Nanobody edits at a loop-rich surface of a Rhodobacterales response regulator

The surface covered by the binder lay on a response regulator transcription factor from Rhodobacterales, of which the sequence used may be a single domain. It consisted mostly of loops and helix ends, and it mixed small alanine and proline side chains with acidic and basic ones. All structures and binding outcomes described here were estimated by computation, and none has been measured.

Target sequence: MTAPTDTAARKVMLVESEDSLAHAMDHLATADGHACARLSPGDRILERVASDHPDLLMLDLAHGDRAQMLDACQSIRRNPALADIRILMLQSRGGRLEERRIRALGADGLVSLPFRLEELRAEMRRLLAEQQPVH

Starting nanobody: QVQLVESGGGSVQAGGSLRLSCAASGYTFSTYLNAWFRQAPGKGDERVAVIYTPADYPNYADSVKGRFTISQDNAKNTVYLQMNSLKPEDTALYYCASLNAAGGPGRYKNWGQGTQVTVSS

Predicted starting complex, target first:
């Protein structure tokens, strides 16, 4: 059973147009006790991020409006009021230059398709742990 | 070197109010994000409020919107959390954190030790 969402610790926002993958990503977040919201078609990423201020934003560049996702990432990184948001990108496997370009735009993590859910879970946990007290 | 010290925690009955303070030393608030986190027993931590101090621009977790207000006094290098209409589910260790946003996106590197808030029914 998943953890109760009404007492969730962190907030994860998904930009994912593929339904089966969105459900898997939602399950990973809620199993760790986090709230998870999937962006509706037609919503503007930057407006929702500014309104909701998630702890983690996940952007699947392989499925959906790649240009809007990259523009949103750049806009978030230029806004100091949103400097604490972690950004995880998913993409189809590309060369080293493409990966370097995506990280330079401000991605804190990158997972290449195809991936195991275990790899995605580990990366989500790593990024959320970066905004916790030092142990 | 920044130190953050919380105060103002305590016990209160449901419906009551408390004001938490987070006093910072070792810097001025010119380029900082300041946030209040809470950790309830058996739960992970939740970012309940955040403010970008140069613009006095706050954001809140849905669970506290309309009841909690984050504010700042830059002359005292202090951030406040006014908590109204308190509920038993607000019972948690509350702690503050800061992030210097001048260097761009980053991690909260400065953390307080926390102050306990207990809300009884």
């Amino acid at each position: 059973m998943t953890a109760p969402t009404d007492t969730a610790a962190r907030k994860v926002m998904l930009v994912e147009s593929e339904d089966s993958l969105a459900h898997a990503m939602d399950h990973l977040a809620t199993a760790d006790g986090h709230a998870c919201a999937r962006l509706s078609p037609g919503d503007r990423i930057l407006e929702r991020v500014a309104s909701d201020h998630p702890d983690l934003l996940m952007l699947d560049l392989a499925h959906g409006d790649r240009a809007q996702m990259l523009d949103a990432c750049q806009s978030i990184r230029r806004n100091p009021a949103l400097a604490d948001i972690r950004i995880l990108m998913l993409q189809s496997r590309g060369g080293r230059l493409e990966e370097r370009r995506i990280r330079a735009l401000g991605a804190d993590g990158l997972v290449s398709l195809p991936f195991r859910l275990e790899e995605l879970r580990a990366e989500m946990r790593r990024l959320l742990a970066e905004q916790q007290p030092v142990h | 070197q920044v130190q953050l010290v919380e105060s103002g925690g305590g016990s209160v009955q449901a419906g009551g109010s408390l004001r938490l303070s987070c006093a910072a030393s070792g810097y001025t608030f010119s380029t900082y994000l300041n946030a209040w986190f809470r950790q309830a027993p058996g739960k992970g931590d939740e970012r309940v409020a955040v403010i970008y101090t140069p613009a006095d621009y706050p954001n809140y977790a849905d669970s506290v919107k309309g009841r909690f207000t984050i504010s700042q006094d830059n002359a005292k290098n202090t951030v406040y959390l006014q908590m109204n209409s308190l509920k038993p589910e607000d019972t948690a260790l509350y702690y503050c954190a800061s992030l210097n946003a001048a260097g761009g996106p980053g991690r909260y590197k400065n953390w307080g030790q926390g102050t306990q808030v207990t809300v009884s029914s």

Residues were numbered sequentially along each chain, without an antibody numbering scheme. In the starting model, the binder's L33, Y52, L99 and A101 gathered around the target loop running from P80 to D84. Binder residues 105 to 108, in CDR3, reached from that loop to the target's R77, R86, E130 and Q131, while V50 and N59 in CDR2 rested against target H53. The framework also took part, with D45 paired to target R10, R47 paired to target D55 and D84, and W111 lying along target Q131 to P133. Each mutant was made from the best design so far, called the template, and compared with it.

Carrying N59L, the binder was predicted to bind worse than the template. In CDR2, N59 had hydrogen bonded to the backbone of target A50 and S51 while resting against H53. Leucine kept the H53 contact but had no polar group to offer the backbone, which probably accounted for the loss. The edit was dropped.

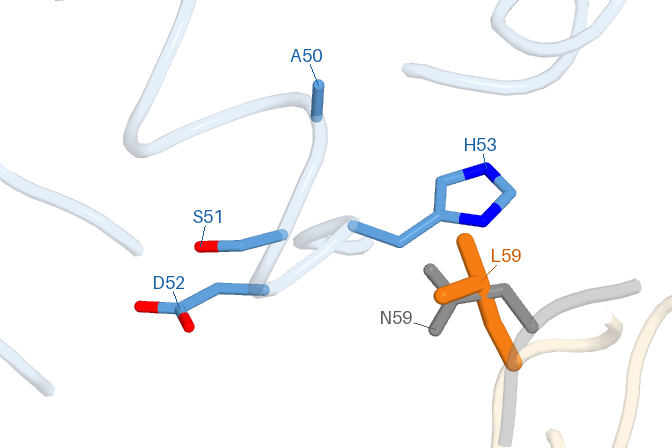
N59L beside target A50, S51, D52 and H53, with the old side chain in gray, the new one in orange and target residues in blue. Here and below, any dashes link polar atoms that lie close in one sampled model; the text counts only contacts that most of the models share.

In the predictions, L33I+G106P seemed highly unfavorable to binding, and the mutant could not be placed reliably on the target. L33 in CDR1 had touched target A81, A83 and D84, and the backbone of the binder's G106 had hydrogen bonded to target A83, R86 and Q131. Proline lacks a backbone NH and isoleucine branches close to the main chain, so either edit could have disturbed the fit. Neither was kept.

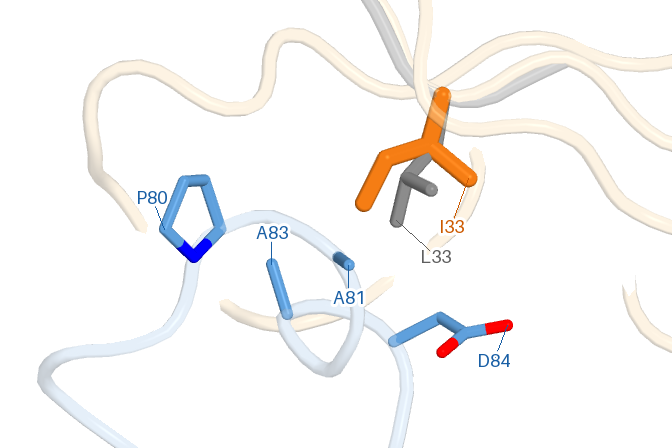
L33I laid onto the template's pose, near target P80, A81, A83 and D84.

Against the template, Y57Q+R107P was predicted to make a far poorer binder, with no dependable bound structure. Y57 in CDR2 had only grazed target A50 and A81, whereas R107 in CDR3 had leaned on target E130. Proline could have constrained the chain between residues whose backbones bonded to the target, but this pair did not separate the effects. The template stayed as it was.

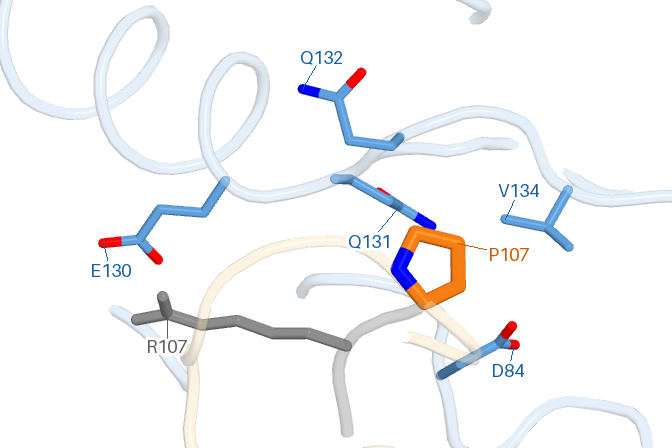
R107P with target D84, E130, Q131 and Q132.

The computed verdict on N59Y was strongly detrimental, and the edit was discarded. The model settled on no clear complex, so the tyrosine's contacts were unknown. Together with the leucine result, this suggested that position 59 depended on a small polar group reaching the backbone of target A50 and S51, and that a larger surface beside H53 was no substitute.

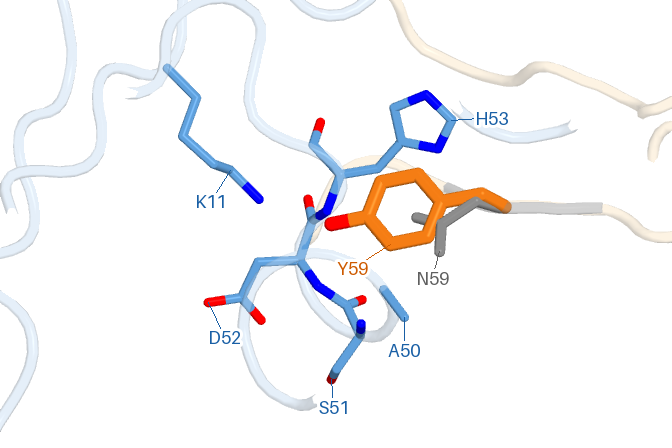
N59Y overlaid on the template's pose, among target K11, A50, S51, D52 and H53.

The predicted outcome of R107D+Y108W was a large loss of binding, without a trustworthy docking arrangement. The binder's R107 had lain against target E130, where aspartate would put one acid beside another. Y108 in CDR3 had touched and hydrogen bonded to target D84 and Q131, and tryptophan is bulkier and lacks the hydroxyl suited to D84. Either change could have been responsible, and both were rejected.

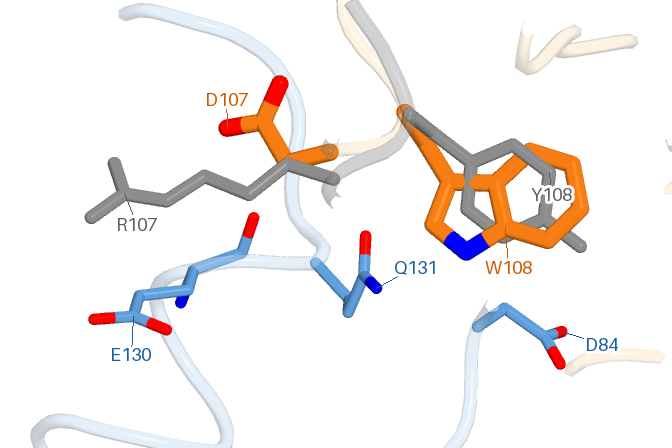
R107D+Y108W laid onto the template's pose, with target D84, E130 and Q131.

Carrying L33N+Y52I, the binder was expected to bind far worse than the template, and its position on the target became uncertain. The binder's L33 and Y52, the latter in CDR2, had between them covered target P80, A81, A83 and D84. Asparagine brought a polar amide to this largely nonpolar contact, and isoleucine removed a ring well suited to lying against proline. Either might have done the damage, and both were set aside.

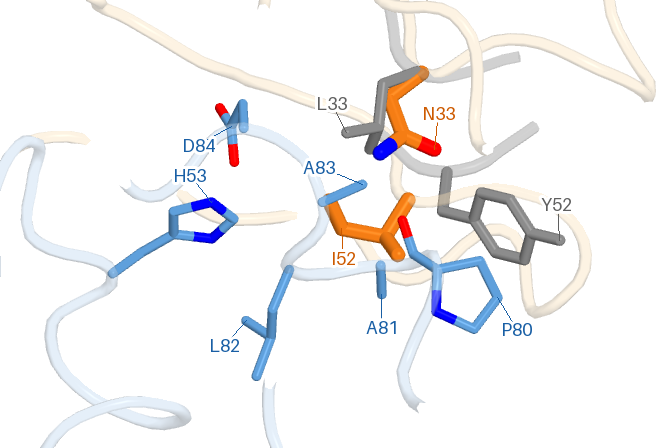
L33N+Y52I placed on the template's pose, with target H53 and the loop from P80 to D84.

When placed in the template, A101P seemed inconsequential for predicted binding. Alanine and proline at this CDR3 position both touched target P80, so one small nonpolar contact apparently stood in for another. Elsewhere, the binder's N59 lost its hydrogen bond to target A50 at little evident cost. The template was left unchanged.

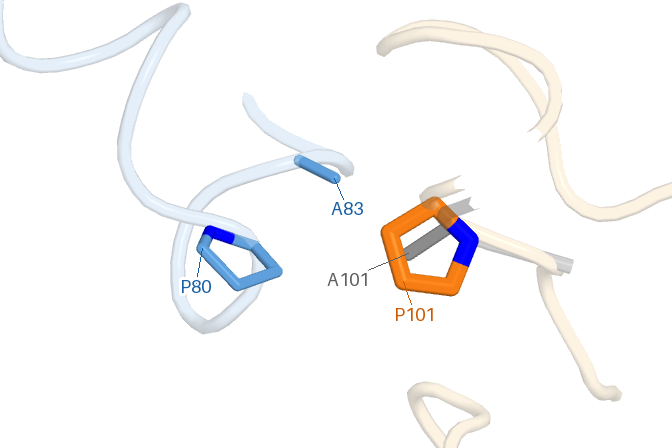
A101P next to target P80 and A83.

Against the template, P105N was predicted to make a better binder. Proline in CDR3 had rested on target R77 and A83. Asparagine gave up the A83 contact but stayed against R77 and added hydrogen bonds to target R86 and D108. An amide can both donate and accept, which probably suited this pair of opposite charges. The gain came even though the binder's R107 now sat near the like charge of target R86. This mutant became the template.

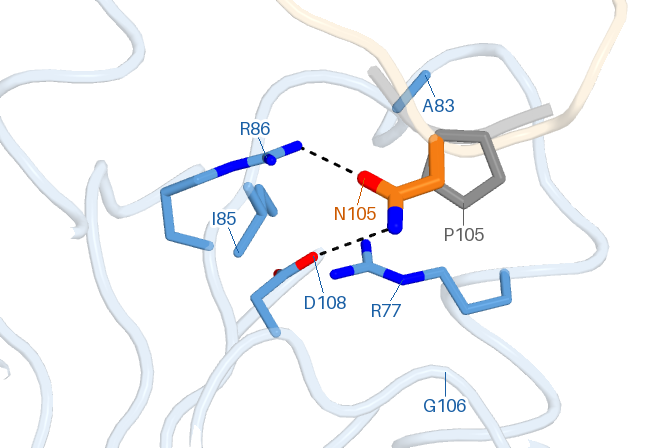
P105N among target R77, A83, R86 and D108.

The computed verdict on Y52E was severely detrimental, with no convincing complex. The tyrosine had lain over target P80 and A81, neither of which offered a countercharge to glutamate. Losing the ring and bringing a carboxylate to a nonpolar patch were both plausible costs, and Y52 was retained.

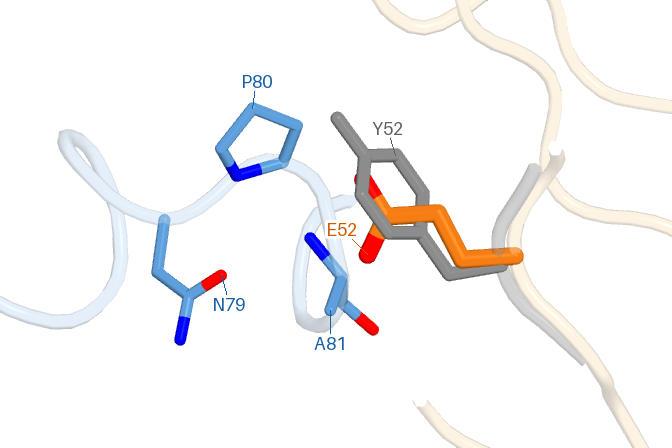
Y52E overlaid on the template's pose, near target N79, P80 and A81.

The modelled outcome of R107P alone was a large loss of binding, and no reliable placement emerged. In the template, R107 had formed a salt bridge with target E130 despite its closeness to target R86. Proline removed that charge and may also have distorted CDR3. The edit was dropped, and its effect here suggested that it could have explained the earlier Y57Q+R107P result by itself.

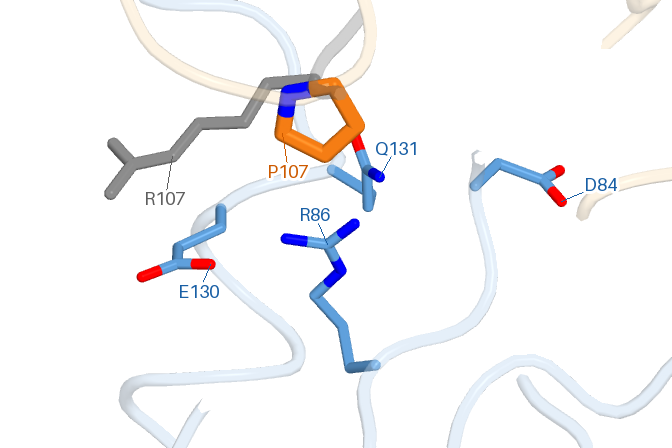
R107P laid onto the template's pose, with target D84, R86, E130 and Q131.

Carrying Y52D, the binder was predicted to bind far worse than the template, again without a well-defined complex. Aspartate is shorter than glutamate and would cover even less of target P80 and A81. With both acids faring alike, the likely trouble was the exchange of an aromatic face for a negative charge. The edit was not kept.

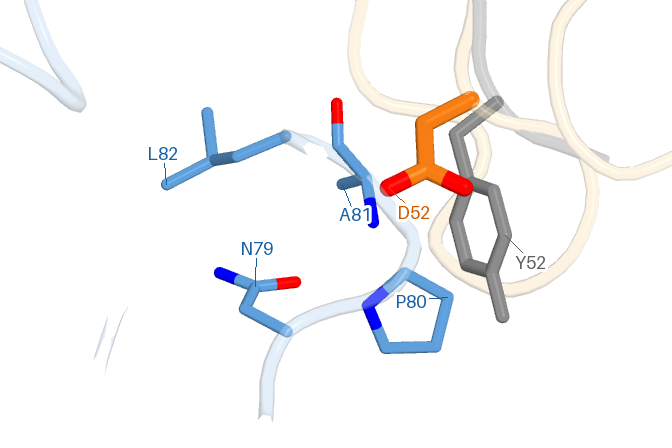
Y52D placed on the template's pose, beside target N79, P80, A81 and L82.

In the model, L33F seemed highly unfavorable to binding and left the bound arrangement unresolved. Phenylalanine preserved the nonpolar character of the leucine that had fitted against target A81, A83 and D84, so hydrophobicity alone was evidently not enough. The larger, rigid ring may have lacked room against the loop. Leucine stayed.

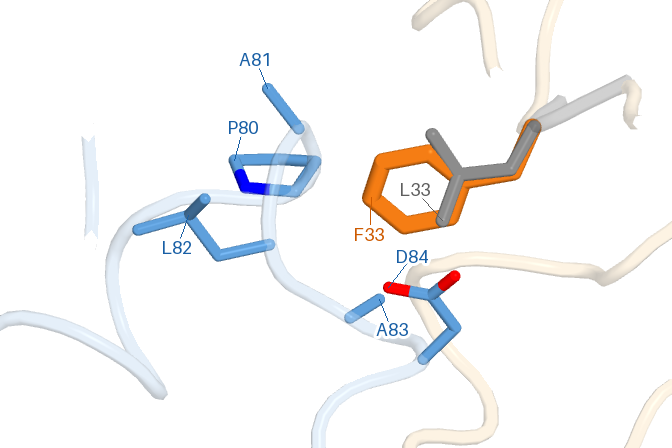
L33F overlaid on the template's pose, along the target loop from P80 to D84.

Against the template, N105Y was predicted to leave binding essentially unchanged. Tyrosine lost the asparagine's hydrogen bonds to target R86 and D108 and instead spread over the target's R77, A83 and G106. The binder's own G106 lost its backbone bond to target R86, while its R107 lost the salt bridge to target E130 and came to touch Q131. Broader packing may have offset the missing polar contacts. The template kept N105.

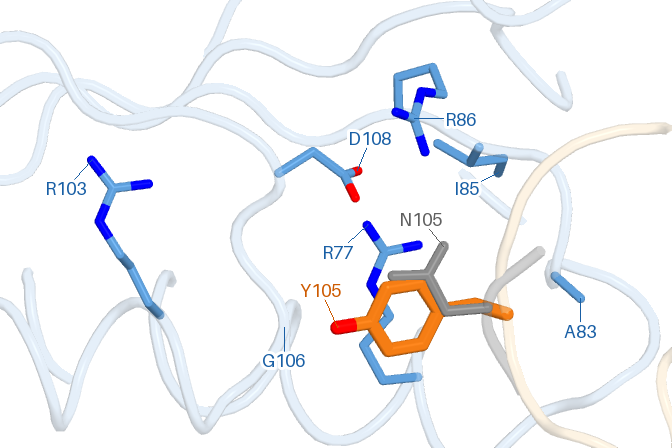
N105Y with target R77, A83, R86, G106 and D108.

The computed verdict on L99K was strongly detrimental, and the mutant found no credible position on the target. L99 in CDR3 had sat against target A83 and D84. Although lysine could in principle pair with D84, that acid was already engaged by the binder's R47 and Y108, and a flexible charged chain was probably a poor replacement for leucine's nonpolar bulk. The edit was discarded.

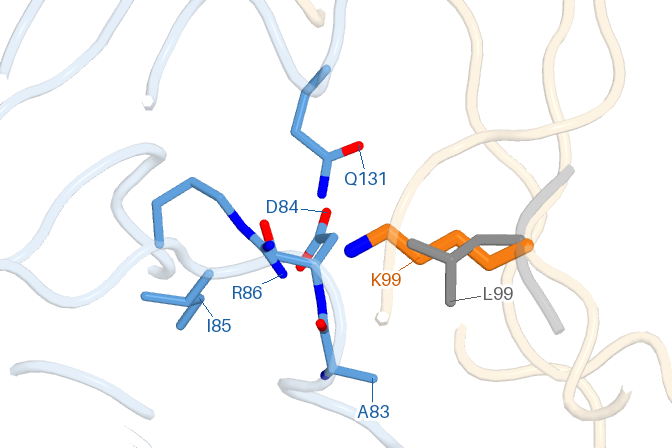
L99K laid onto the template's pose, near target A83, D84, R86 and Q131.

The predicted outcome of L33F+Y52M was a large loss of binding, with a complex too uncertain to interpret. Both original residues had rested on the target loop at P80 to D84. L33F had already been very damaging alone, so this showed only that methionine at binder position 52 did not rescue it. Neither edit was carried forward.

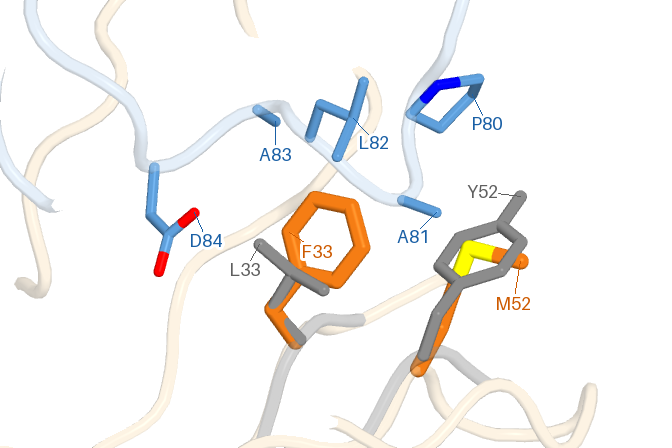
L33F+Y52M placed on the template's pose, with target P80, A81, A83 and D84.

Carrying A101P+G106R, the binder was predicted to bind better than the template. P101 touched target P80 as alanine had. R106 lost the glycine's backbone bond to target A83 but kept those to R86 and Q131, and its side chain lay against target R77 and formed a salt bridge with D108, despite the nearby positive charges of R77 and R86.

Elsewhere, the binder's Y57 gained packing and a hydrogen bond with target H53, its L33 left target A83, and its N105 lost contact with target R77 and the bond to R86. Since A101P had been neutral earlier, the new salt bridge was a plausible source of the gain, but G106R was never tried alone. Both edits entered the template.

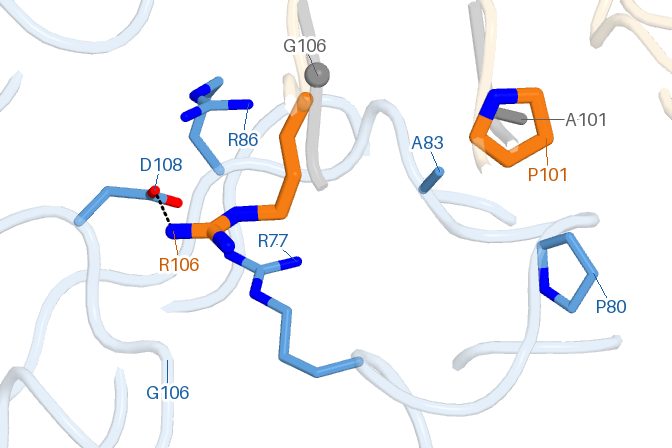
A101P+G106R among target R77, P80, A83, R86 and D108.

When placed in the template, L33R+L99A seemed highly unfavorable to predicted binding, and no dependable complex resulted. The binder's L33 had touched target A81 and D84, and its L99 had touched target A83 and D84. Arginine added length and charge while alanine probably left a gap, and their effects could not be separated. Both were rejected.

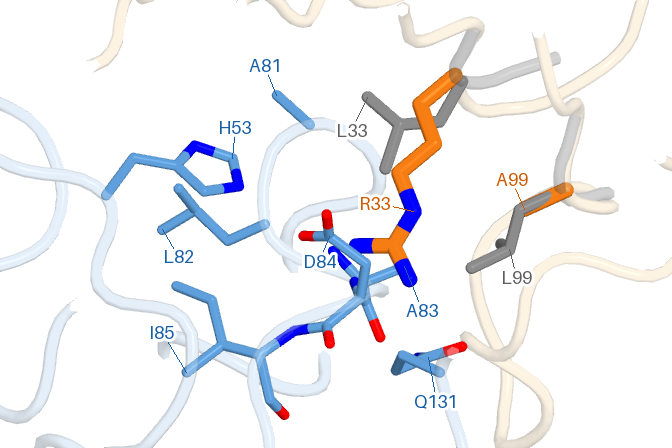
L33R+L99A overlaid on the template's pose, with target H53, A81, A83, D84 and Q131.

The best design overall carried A101P+P105N+G106R. It was predicted to bind far better than the starting nanobody, and its interface was modelled with confidence.

Final nanobody: QVQLVESGGGSVQAGGSLRLSCAASGYTFSTYLNAWFRQAPGKGDERVAVIYTPADYPNYADSVKGRFTISQDNAKNTVYLQMNSLKPEDTALYYCASLNPAGGNRRYKNWGQGTQVTVSS

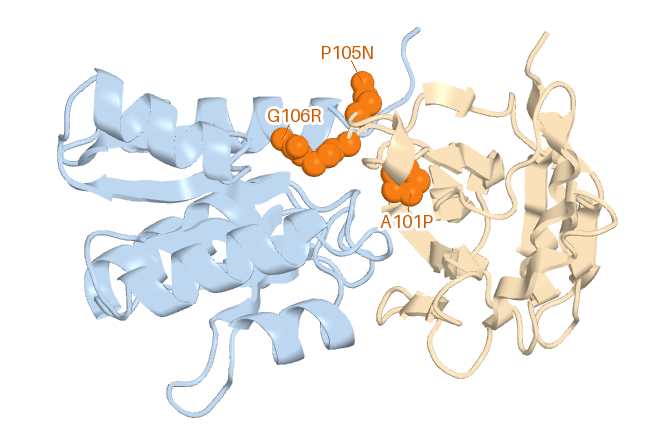
The whole final complex, with the target in pale blue, the binder in pale orange and the side chains changed by A101P+P105N+G106R as orange spheres.

Taken together, the predictions favored keeping the binder's L33, Y52 and L99 around the target loop from P80 to D84, with two leucines and an aromatic ring supplying the fit. Every mutant that altered one of them fared far worse, including those that only added bulk at 33 or charge at 52 or 99. They also favored asparagine over larger, less polar side chains at 59, and arginine over proline at 107, beside target E130. The binder's Y108 and the framework residues D45, R47 and W111 held their contacts from the starting model to the final one, although Y108 was changed only in a pair and the others were never tested.

The room for predicted improvement lay in CDR3, facing target R77, R86 and D108. There the models favored asparagine or tyrosine at binder position 105, accepted alanine or proline at 101, and favored an arginine at 106 reaching target D108, at least alongside P101. They argued for offering that charged patch hydrogen bonding or salt bridge partners while avoiding proline at 107, and possibly at 106, where the binder's backbone itself bonded to the target.